Designing a nanobody against an MbtH protein

The starting design is a nanobody that sits against an MbtH protein from Streptomycetaceae, using all three CDR loops and part of its framework. All structures and binding outcomes described here come from computation, not measurement.

Target sequence: MSNEIRYVVAVNDEEQHALWPDGAPLPAGWRAEGFAGTEAECTAHVDRVWPDIRPLSLRRRLAGHPDAREDAR

Starting nanobody: QVQLQESGGGLVQAGGSLRLSCAASGNIYSLFVMGWYRQAPGKEREFVAAILRSGKADYADSVKGRFTISRDNAKNTVYLQMNSLKPEDTAVYYCASLLGDYWGQGTQVTVSS

In silico complex, binder last:
């Protein structure tokens, strides 16, 4: 019987996601995201919730100024 | 403890190619997110590419289509294939673990025109 190691998904303030062993203290700067499971389950979760793995600060810079649209809506 | 060792840098003519390697040691969660950054003289270090343990990758716009990041999880090694190199790609390239603040010593890439 395979006894797979369990993980929690961790997230930091740059919205980076990683797996962390279930039951171990999270490193400073990281918090539990809320998902837990096997390596495969957590990896699939991270792939789903973190589609752009570039640093958040870069993503915010690219999303920059308010849009120039004067849409009536 | 995470240890990262880059290799593969060198001098290359514009239009040429290089493949960088990063030999990593550490645990699966410290090495879950790996990446490459670069720093040219007088400039701030900039993001180049990142890759998850799953193989999912993203790139800075300036290198997209020319650079490919990949990894071999069995060897704990991350690669950066750099094609169509330009003089503006000249920099020290650093391997990094994005889970922790671990960085390699860097490898110099110089692209001559």
């Amino acid at each position: 019987m395979s006894n797979e190691i369990r993980y929690v998904v961790a997230v930091n303030d740059e919205e980076q996601h990683a797996l962390w062993p279930d039951g171990a203290p999270l490193p400073a700067g990281w918090r539990a995201e809320g998902f837990a499971g096997t390596e495969a389950e957590c990896t699939a979760h991270v792939d789903r919730v973190w589609p752009d793995i570039r640093p958040l600060s870069l993503r915010r810079r690219l999303a920059g100024h308010p849009d120039a649209r004067e849409d009536a809506r | 403890q995470v240890q990262l060792q880059e290799s593969g840098g060198g001098l290359v003519q514009a239009g040429g190619s290089l493949r960088l390697s990063c030999a990593a040691s550490g645990n699966i969660y410290s090495l879950f997110v790996m990446g490459w950054y670069r720093q040219a003289p007088g400039k701030e270090r900039e993001f180049v590419a990142a890759i998850l343990r799953s193989g999912k990758a993203d790139y800075a716009d300036s290198v997209k289509g020319r650079f490919t990041i990949s990894r071999d999880n069995a060897k704990n090694t991350v690669y950066l294939q750099m094609n169509s190199l330009k003089p503006e790609d000249t920099a020290v390239y650093y391997c990094a673990s994005l889970l922790g603040d671990y960085w390699g010593q860097g490898t110099q890439v110089t692209v001559s025109s």

Numbering runs sequentially along each chain, not by an antibody scheme, and residues are the nanobody's unless marked as the target's. In CDR1, Y29 and F32 lie along the target strand around A18, L19 and W20, joined by L99 from CDR3. V33, with A50 and L52 of CDR2, covers target W50 and I53, while polar CDR2 residues bond to nearby acids and backbone. From the framework, F47 rests against target R54, P55 and L58, and D61 forms a salt bridge with target R54. This design is the first running best.

Q: R53 forms a salt bridge with target E39, S54 hydrogen-bonds to target D47, and Y59 grazes target R54. What does R53N/S54G/Y59R do?

A: It is predicted to impair binding, and the variant cannot be placed reliably. Possible costs are the lost serine hydroxyl and a new positive charge near target R54.

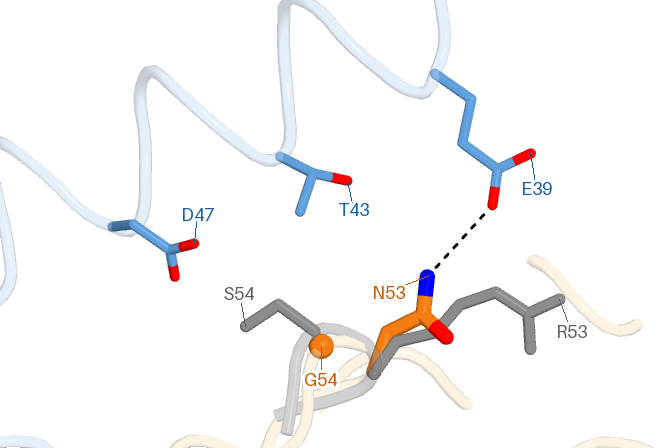
R53N and S54G near target E39, T43 and D47, with old side chains gray, new ones orange and target residues blue. Throughout, dashed lines are the polar contacts of just the one model drawn; a bond that most other predictions lack is treated as absent in the text.

Q: L52 contacts target W50 and I53, R53 pairs with target E39, and L99 meets target A18, W20 and W30. How does L52V/R53S/L99K fare?

A: This variant is predicted to bind worse. Its placement is uncertain, but a charged lysine probably suits the two target tryptophans less than leucine does.

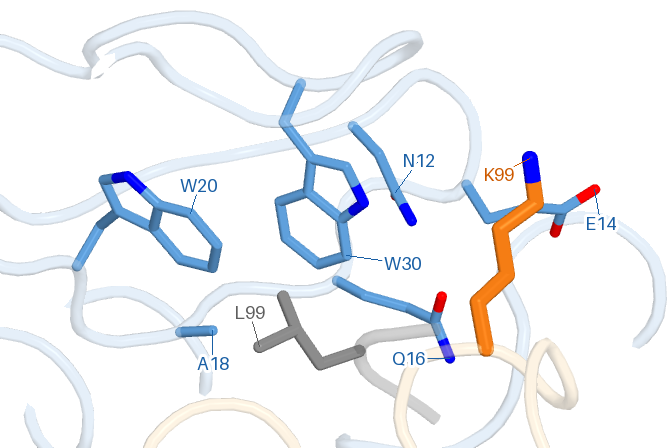
L99K overlaid on the earlier pose, near target A18, W20 and W30.

Q: L52D/R53Q/K56L changes the same leucine and arginine, plus K56, which hydrogen-bonds to the backbone of target D47, W50 and P51. What follows?

A: Predicted binding is far worse, with no dependable pose. Aspartate brings charge to a hydrophobic patch, and leucine cannot make lysine's hydrogen bonds, so either may contribute.

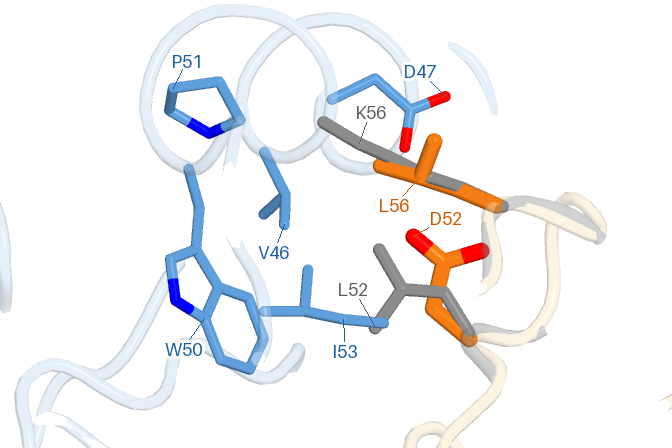
K56L and L52D overlaid on the earlier pose, near target D47, W50, P51 and I53.

Q: F32 touches target H17, A18, L19 and V46, I51 brushes target I53, and L99 lies against target W20 and W30. What about F32P/I51P/L99F?

A: These replacements are predicted to impair binding greatly. No reliable complex emerges. The prolines may distort the nanobody's backbone, and one removes a well-placed aromatic ring.

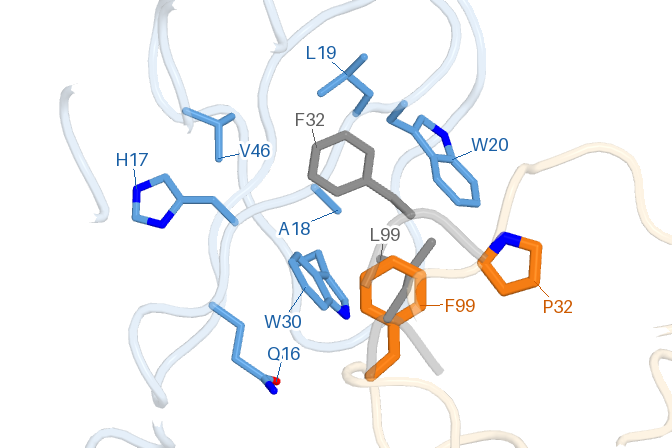
L99F and F32P overlaid on the earlier pose, near target A18, L19, W20 and W30.

Q: F32 lies on the target strand, L52 on target W50 and I53, and Y59 at the edge of target R54. How does F32Y/L52F/Y59K compare?

A: It is predicted to bind worse, and its geometry is unresolved. Phenylalanine may be too bulky at 52, or target R54 may repel the lysine.

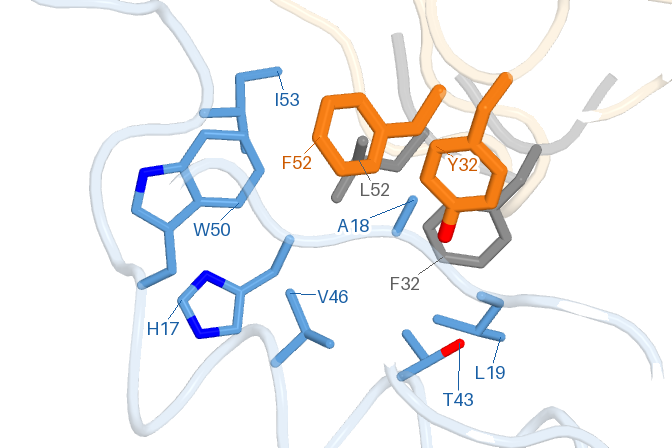
F32Y and L52F with target H17, L19, V46 and W50.

Q: I28 has no steady target contact, I51 only skims target I53, and R53 pairs with target E39. What comes of I28H/I51F/R53N?

A: Binding is predicted to suffer, so the start remains the running best. There is no trustworthy pose, and the contacts offer no clear explanation.

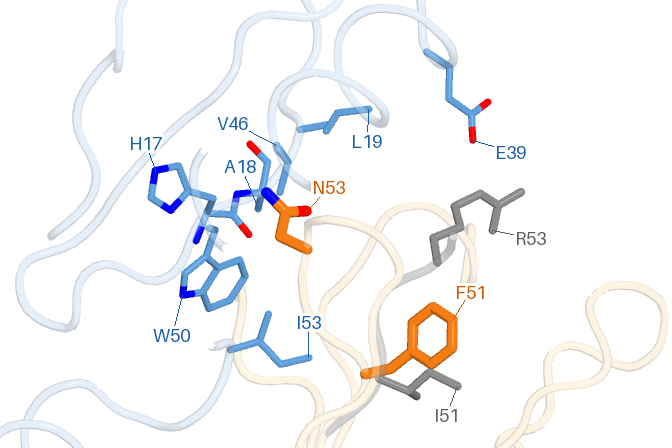
R53N and I51F overlaid on the earlier pose, with target E39, W50 and I53.

Q: F32 contacts the target strand and target V46, R53 pairs with target E39, and L99 meets target A18, W20 and W30. What does F32Y/R53N/L99V do?

A: It is predicted to improve binding and becomes the running best. Y32 keeps target H17, A18 and L19, V99 keeps both tryptophans, and N53 has no steady partner. These contacts do not explain the gain, but they suggest that the salt bridge to target E39 is dispensable.

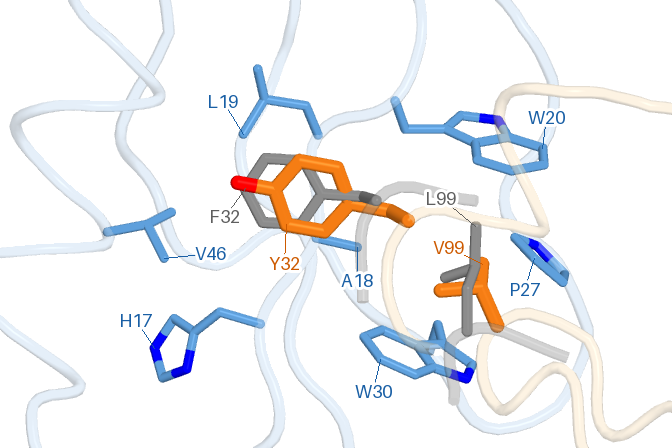
F32Y and L99V with target H17, A18, L19, W20 and W30.

Q: V33 touches target W50, K56 bonds to the backbone of target P51, and D58 bonds to that of target I53 while close to target D52. How does V33L/K56R/D58N fare?

A: The variant is predicted to bind better and is carried forward. L33 adds target Q16, while R56 forms a salt bridge with target D47 and bonds to the backbone of target W50 and P51. N58 keeps its backbone bond, and A60 and S62 pick up target E70. Gaining a charge pair and easing repulsion from target D52 plausibly help, though neither is isolated.

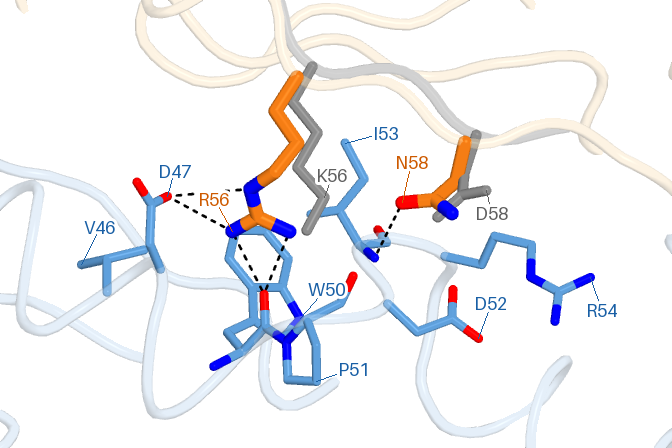
K56R and D58N with target D47, P51, D52 and I53.

Q: Y29 contacts target Y7, W20 and P21, L52 covers target W50 and I53, and N58 lies along target D52, I53 and R54. What about Y29S/L52K/N58D?

A: Worse binding is predicted. K52 gains a salt bridge with target D47, but S29 loses target Y7, and R56 loses its bond to target W50. D58 again puts like charges together at target D52, which may help outweigh the new bridge.

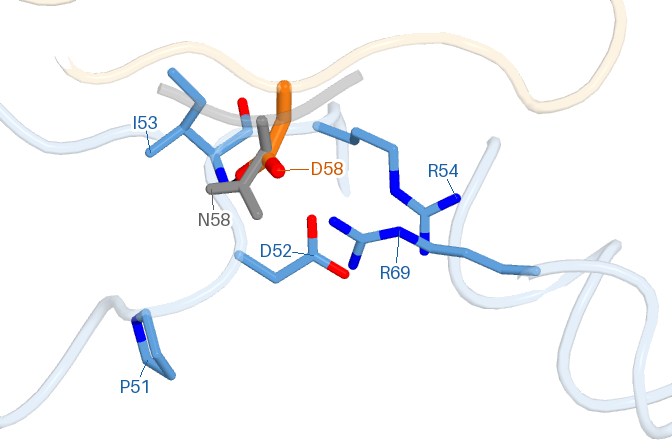
N58D with target D52, I53 and R54.

Q: Y32 rests on the target strand, A50 on target I53, and V99 on target A18, W20 and W30. What follows from Y32N/A50Y/V99W?

A: It is predicted to impair binding severely and cannot be positioned with confidence. Large rings may overfill the space at 50 and 99, while asparagine gives up aromatic surface at 32.

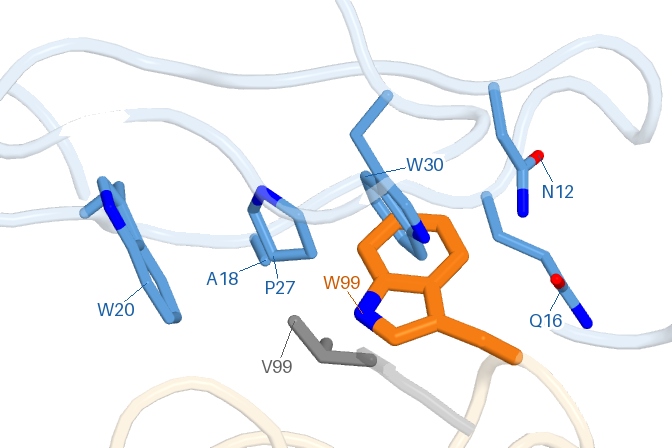
V99W overlaid on the earlier pose, near target A18, W20 and W30.

Q: Y29 meets target Y7, W20 and P21, A50 meets target I53, and G100 grazes target P27 and W30. How does Y29W/A50S/G100R compare?

A: The variant is predicted to bind far worse. W29 adds target L19 and E39, and R100 reaches target W20. However, S50 scarcely contacts target I53, and N58 loses its hydrogen bond there. New contacts apparently cannot make up for a looser fit around that isoleucine.

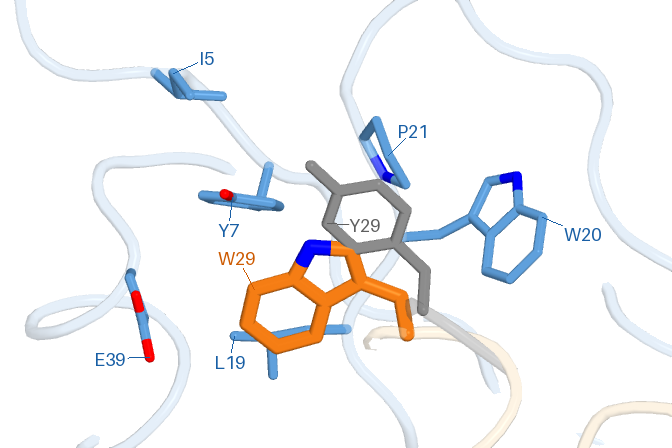
Y29W with target Y7, L19, W20, P21 and E39.

Q: L52 covers target W50 and I53, R56 bonds to target D47 and nearby backbone, and V99 sits against target W20 and W30. What does L52I/R56I/V99Y do?

A: Predicted binding falls sharply, and the pose is uncertain. Isoleucine cannot supply arginine's polar bonds, and tyrosine may crowd the tryptophans.

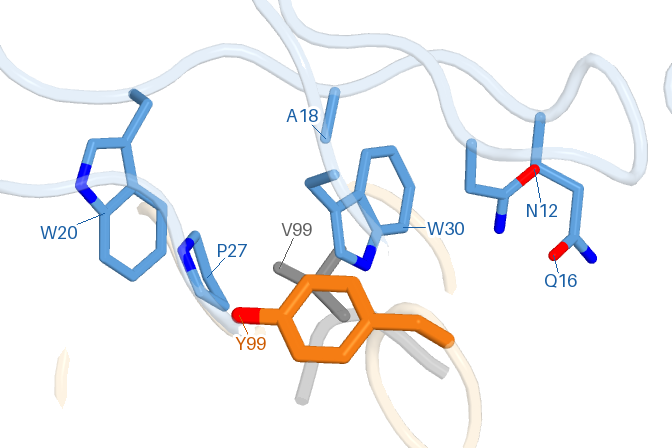
V99Y with target A18, W20, P27 and W30.

Q: R56 pairs with target D47, A57 brushes target I53, and N58 bonds to that isoleucine's backbone. What comes of R56G/A57T/N58S?

A: It is predicted to bind much worse, with no reliable placement. The shorter residues at 56 and 58 probably cannot reach their former partners.

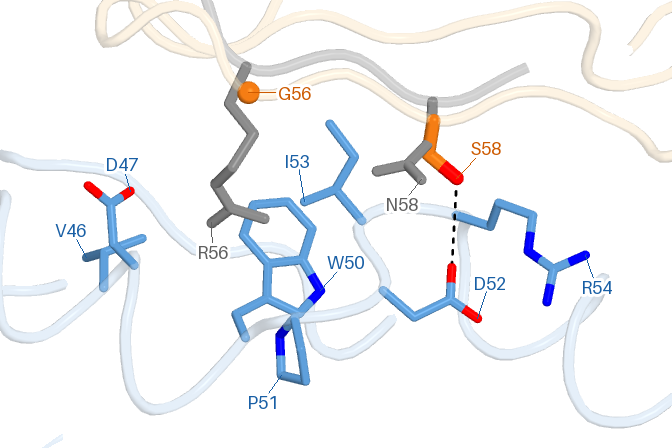
N58S and R56G with target D47, P51, D52 and I53.

Q: Y29 touches target Y7, W20 and P21, Y32 touches target H17, A18 and L19, and L98 skims target Q16 and W30. How does Y29F/Y32F/L98M fare?

A: These replacements are predicted to improve binding, giving a new running best. F29 shifts onto target A18, W20, P27 and W30, and F32 regains target V46. M98 contacts target P55 and makes a backbone hydrogen bond with target Q16. I28 now meets target Y7, L19 and E39, while the contacts with target E70 disappear. Shedding the hydroxyls may let CDR1 settle onto hydrophobic surface, though methionine could share the credit.

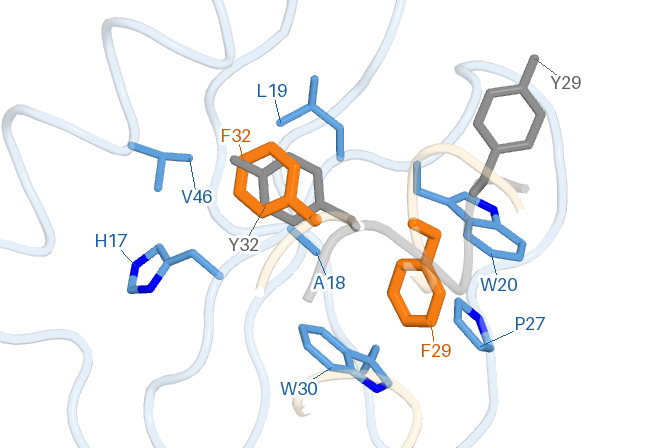
Y29F and Y32F with target A18, W20, P27, W30 and V46.

Q: I28 lies against target Y7, L19 and E39, R56 pairs with target D47, and N58 bonds to the backbone of target I53. What about I28M/R56N/N58G?

A: A large loss of binding is predicted. No dependable structure results, but shortening both 56 and 58 is again a likely cause.

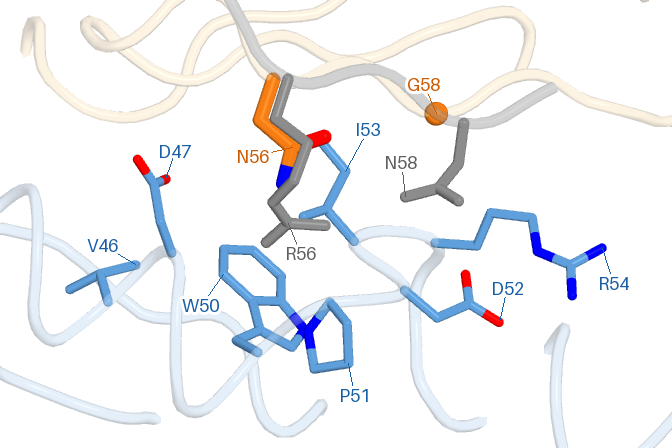
R56N and N58G with target D47, P51, D52 and I53.

Q: F29 contacts target A18, W20, P27 and W30, I51 grazes target I53, and N58 runs along target D52 to R54. What follows from F29Q/I51V/N58P?

A: The variant is predicted to bind far worse, and its position is unresolved. Glutamine probably suits the hydrophobic patch poorly, and proline may disrupt the bond to target I53.

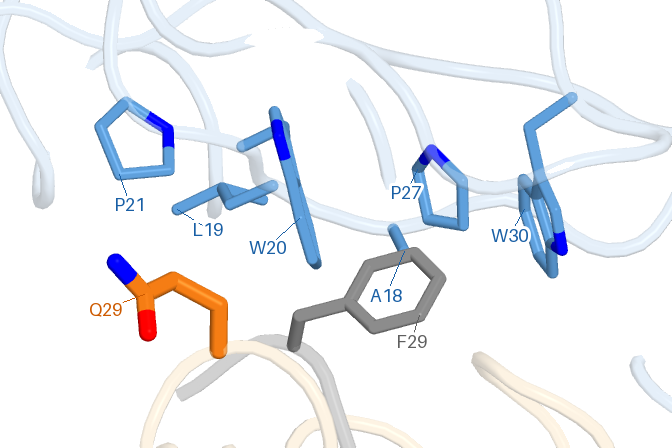
F29Q with target A18, W20, P27 and W30.

Q: F29 rests on target W20 and W30, R56 pairs with target D47, and N58 bonds to target I53. What does F29D/R56K/N58D do?

A: It is predicted to impair binding greatly. D29 touches only target W20 and P21, and I28 loses its contacts. K56 keeps the backbone bonds but not the salt bridge, and D58 sits near target D52 without its hydrogen bond. Poorer packing and poorer charge matching probably combine.

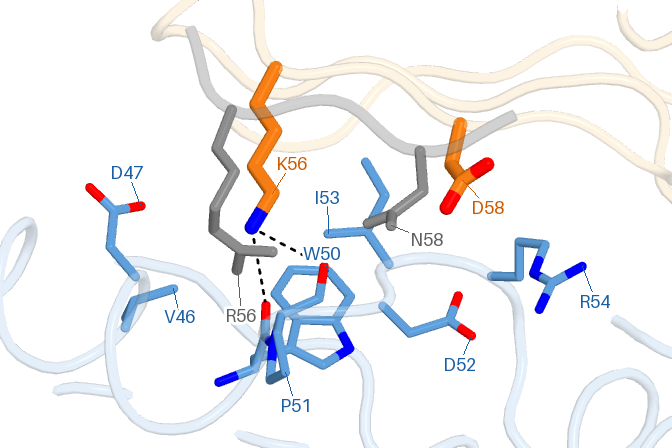
R56K and N58D with target D47, W50, D52 and I53.

The overall best is the Y29F/Y32F/L98M variant, which is predicted to bind far better than the start and has a confidently modelled interface. It differs from the start by Y29F/V33L/R53N/K56R/D58N/L98M/L99V, with position 32 back at phenylalanine.

Final nanobody: QVQLQESGGGLVQAGGSLRLSCAASGNIFSLFLMGWYRQAPGKEREFVAAILNSGRANYADSVKGRFTISRDNAKNTVYLQMNSLKPEDTAVYYCASMVGDYWGQGTQVTVSS

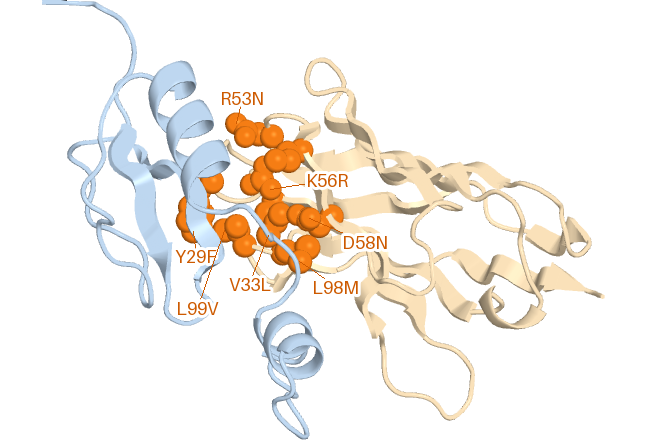
The final complex, with the target pale blue, the nanobody pale orange and side chains that differ from the start as orange spheres.

The predictions favor a binder that covers two hydrophobic patches and bonds to their polar rim, although replacements come in groups and individual roles are inferred. Around the target strand and target W30, they favor phenylalanines at 29 and 32, supported by I28 and a compact aliphatic residue at 99. Over target W50 and I53, they favor leucines at 33 and 52 and a small alanine at 50. At the rim, arginine at 56 reaches target D47 and nearby backbone, and neutral asparagine at 58 bonds to target I53. S54, F47 and D61 keep their starting contacts, and M98 adds target Q16 and P55.

The predictions disfavor variants with an aromatic or charged residue at 99, charge at 52, a polar non-aromatic residue at 29, a short or nonpolar residue at 56, an acid at 58 beside target D52, or proline in CDR1 or CDR2.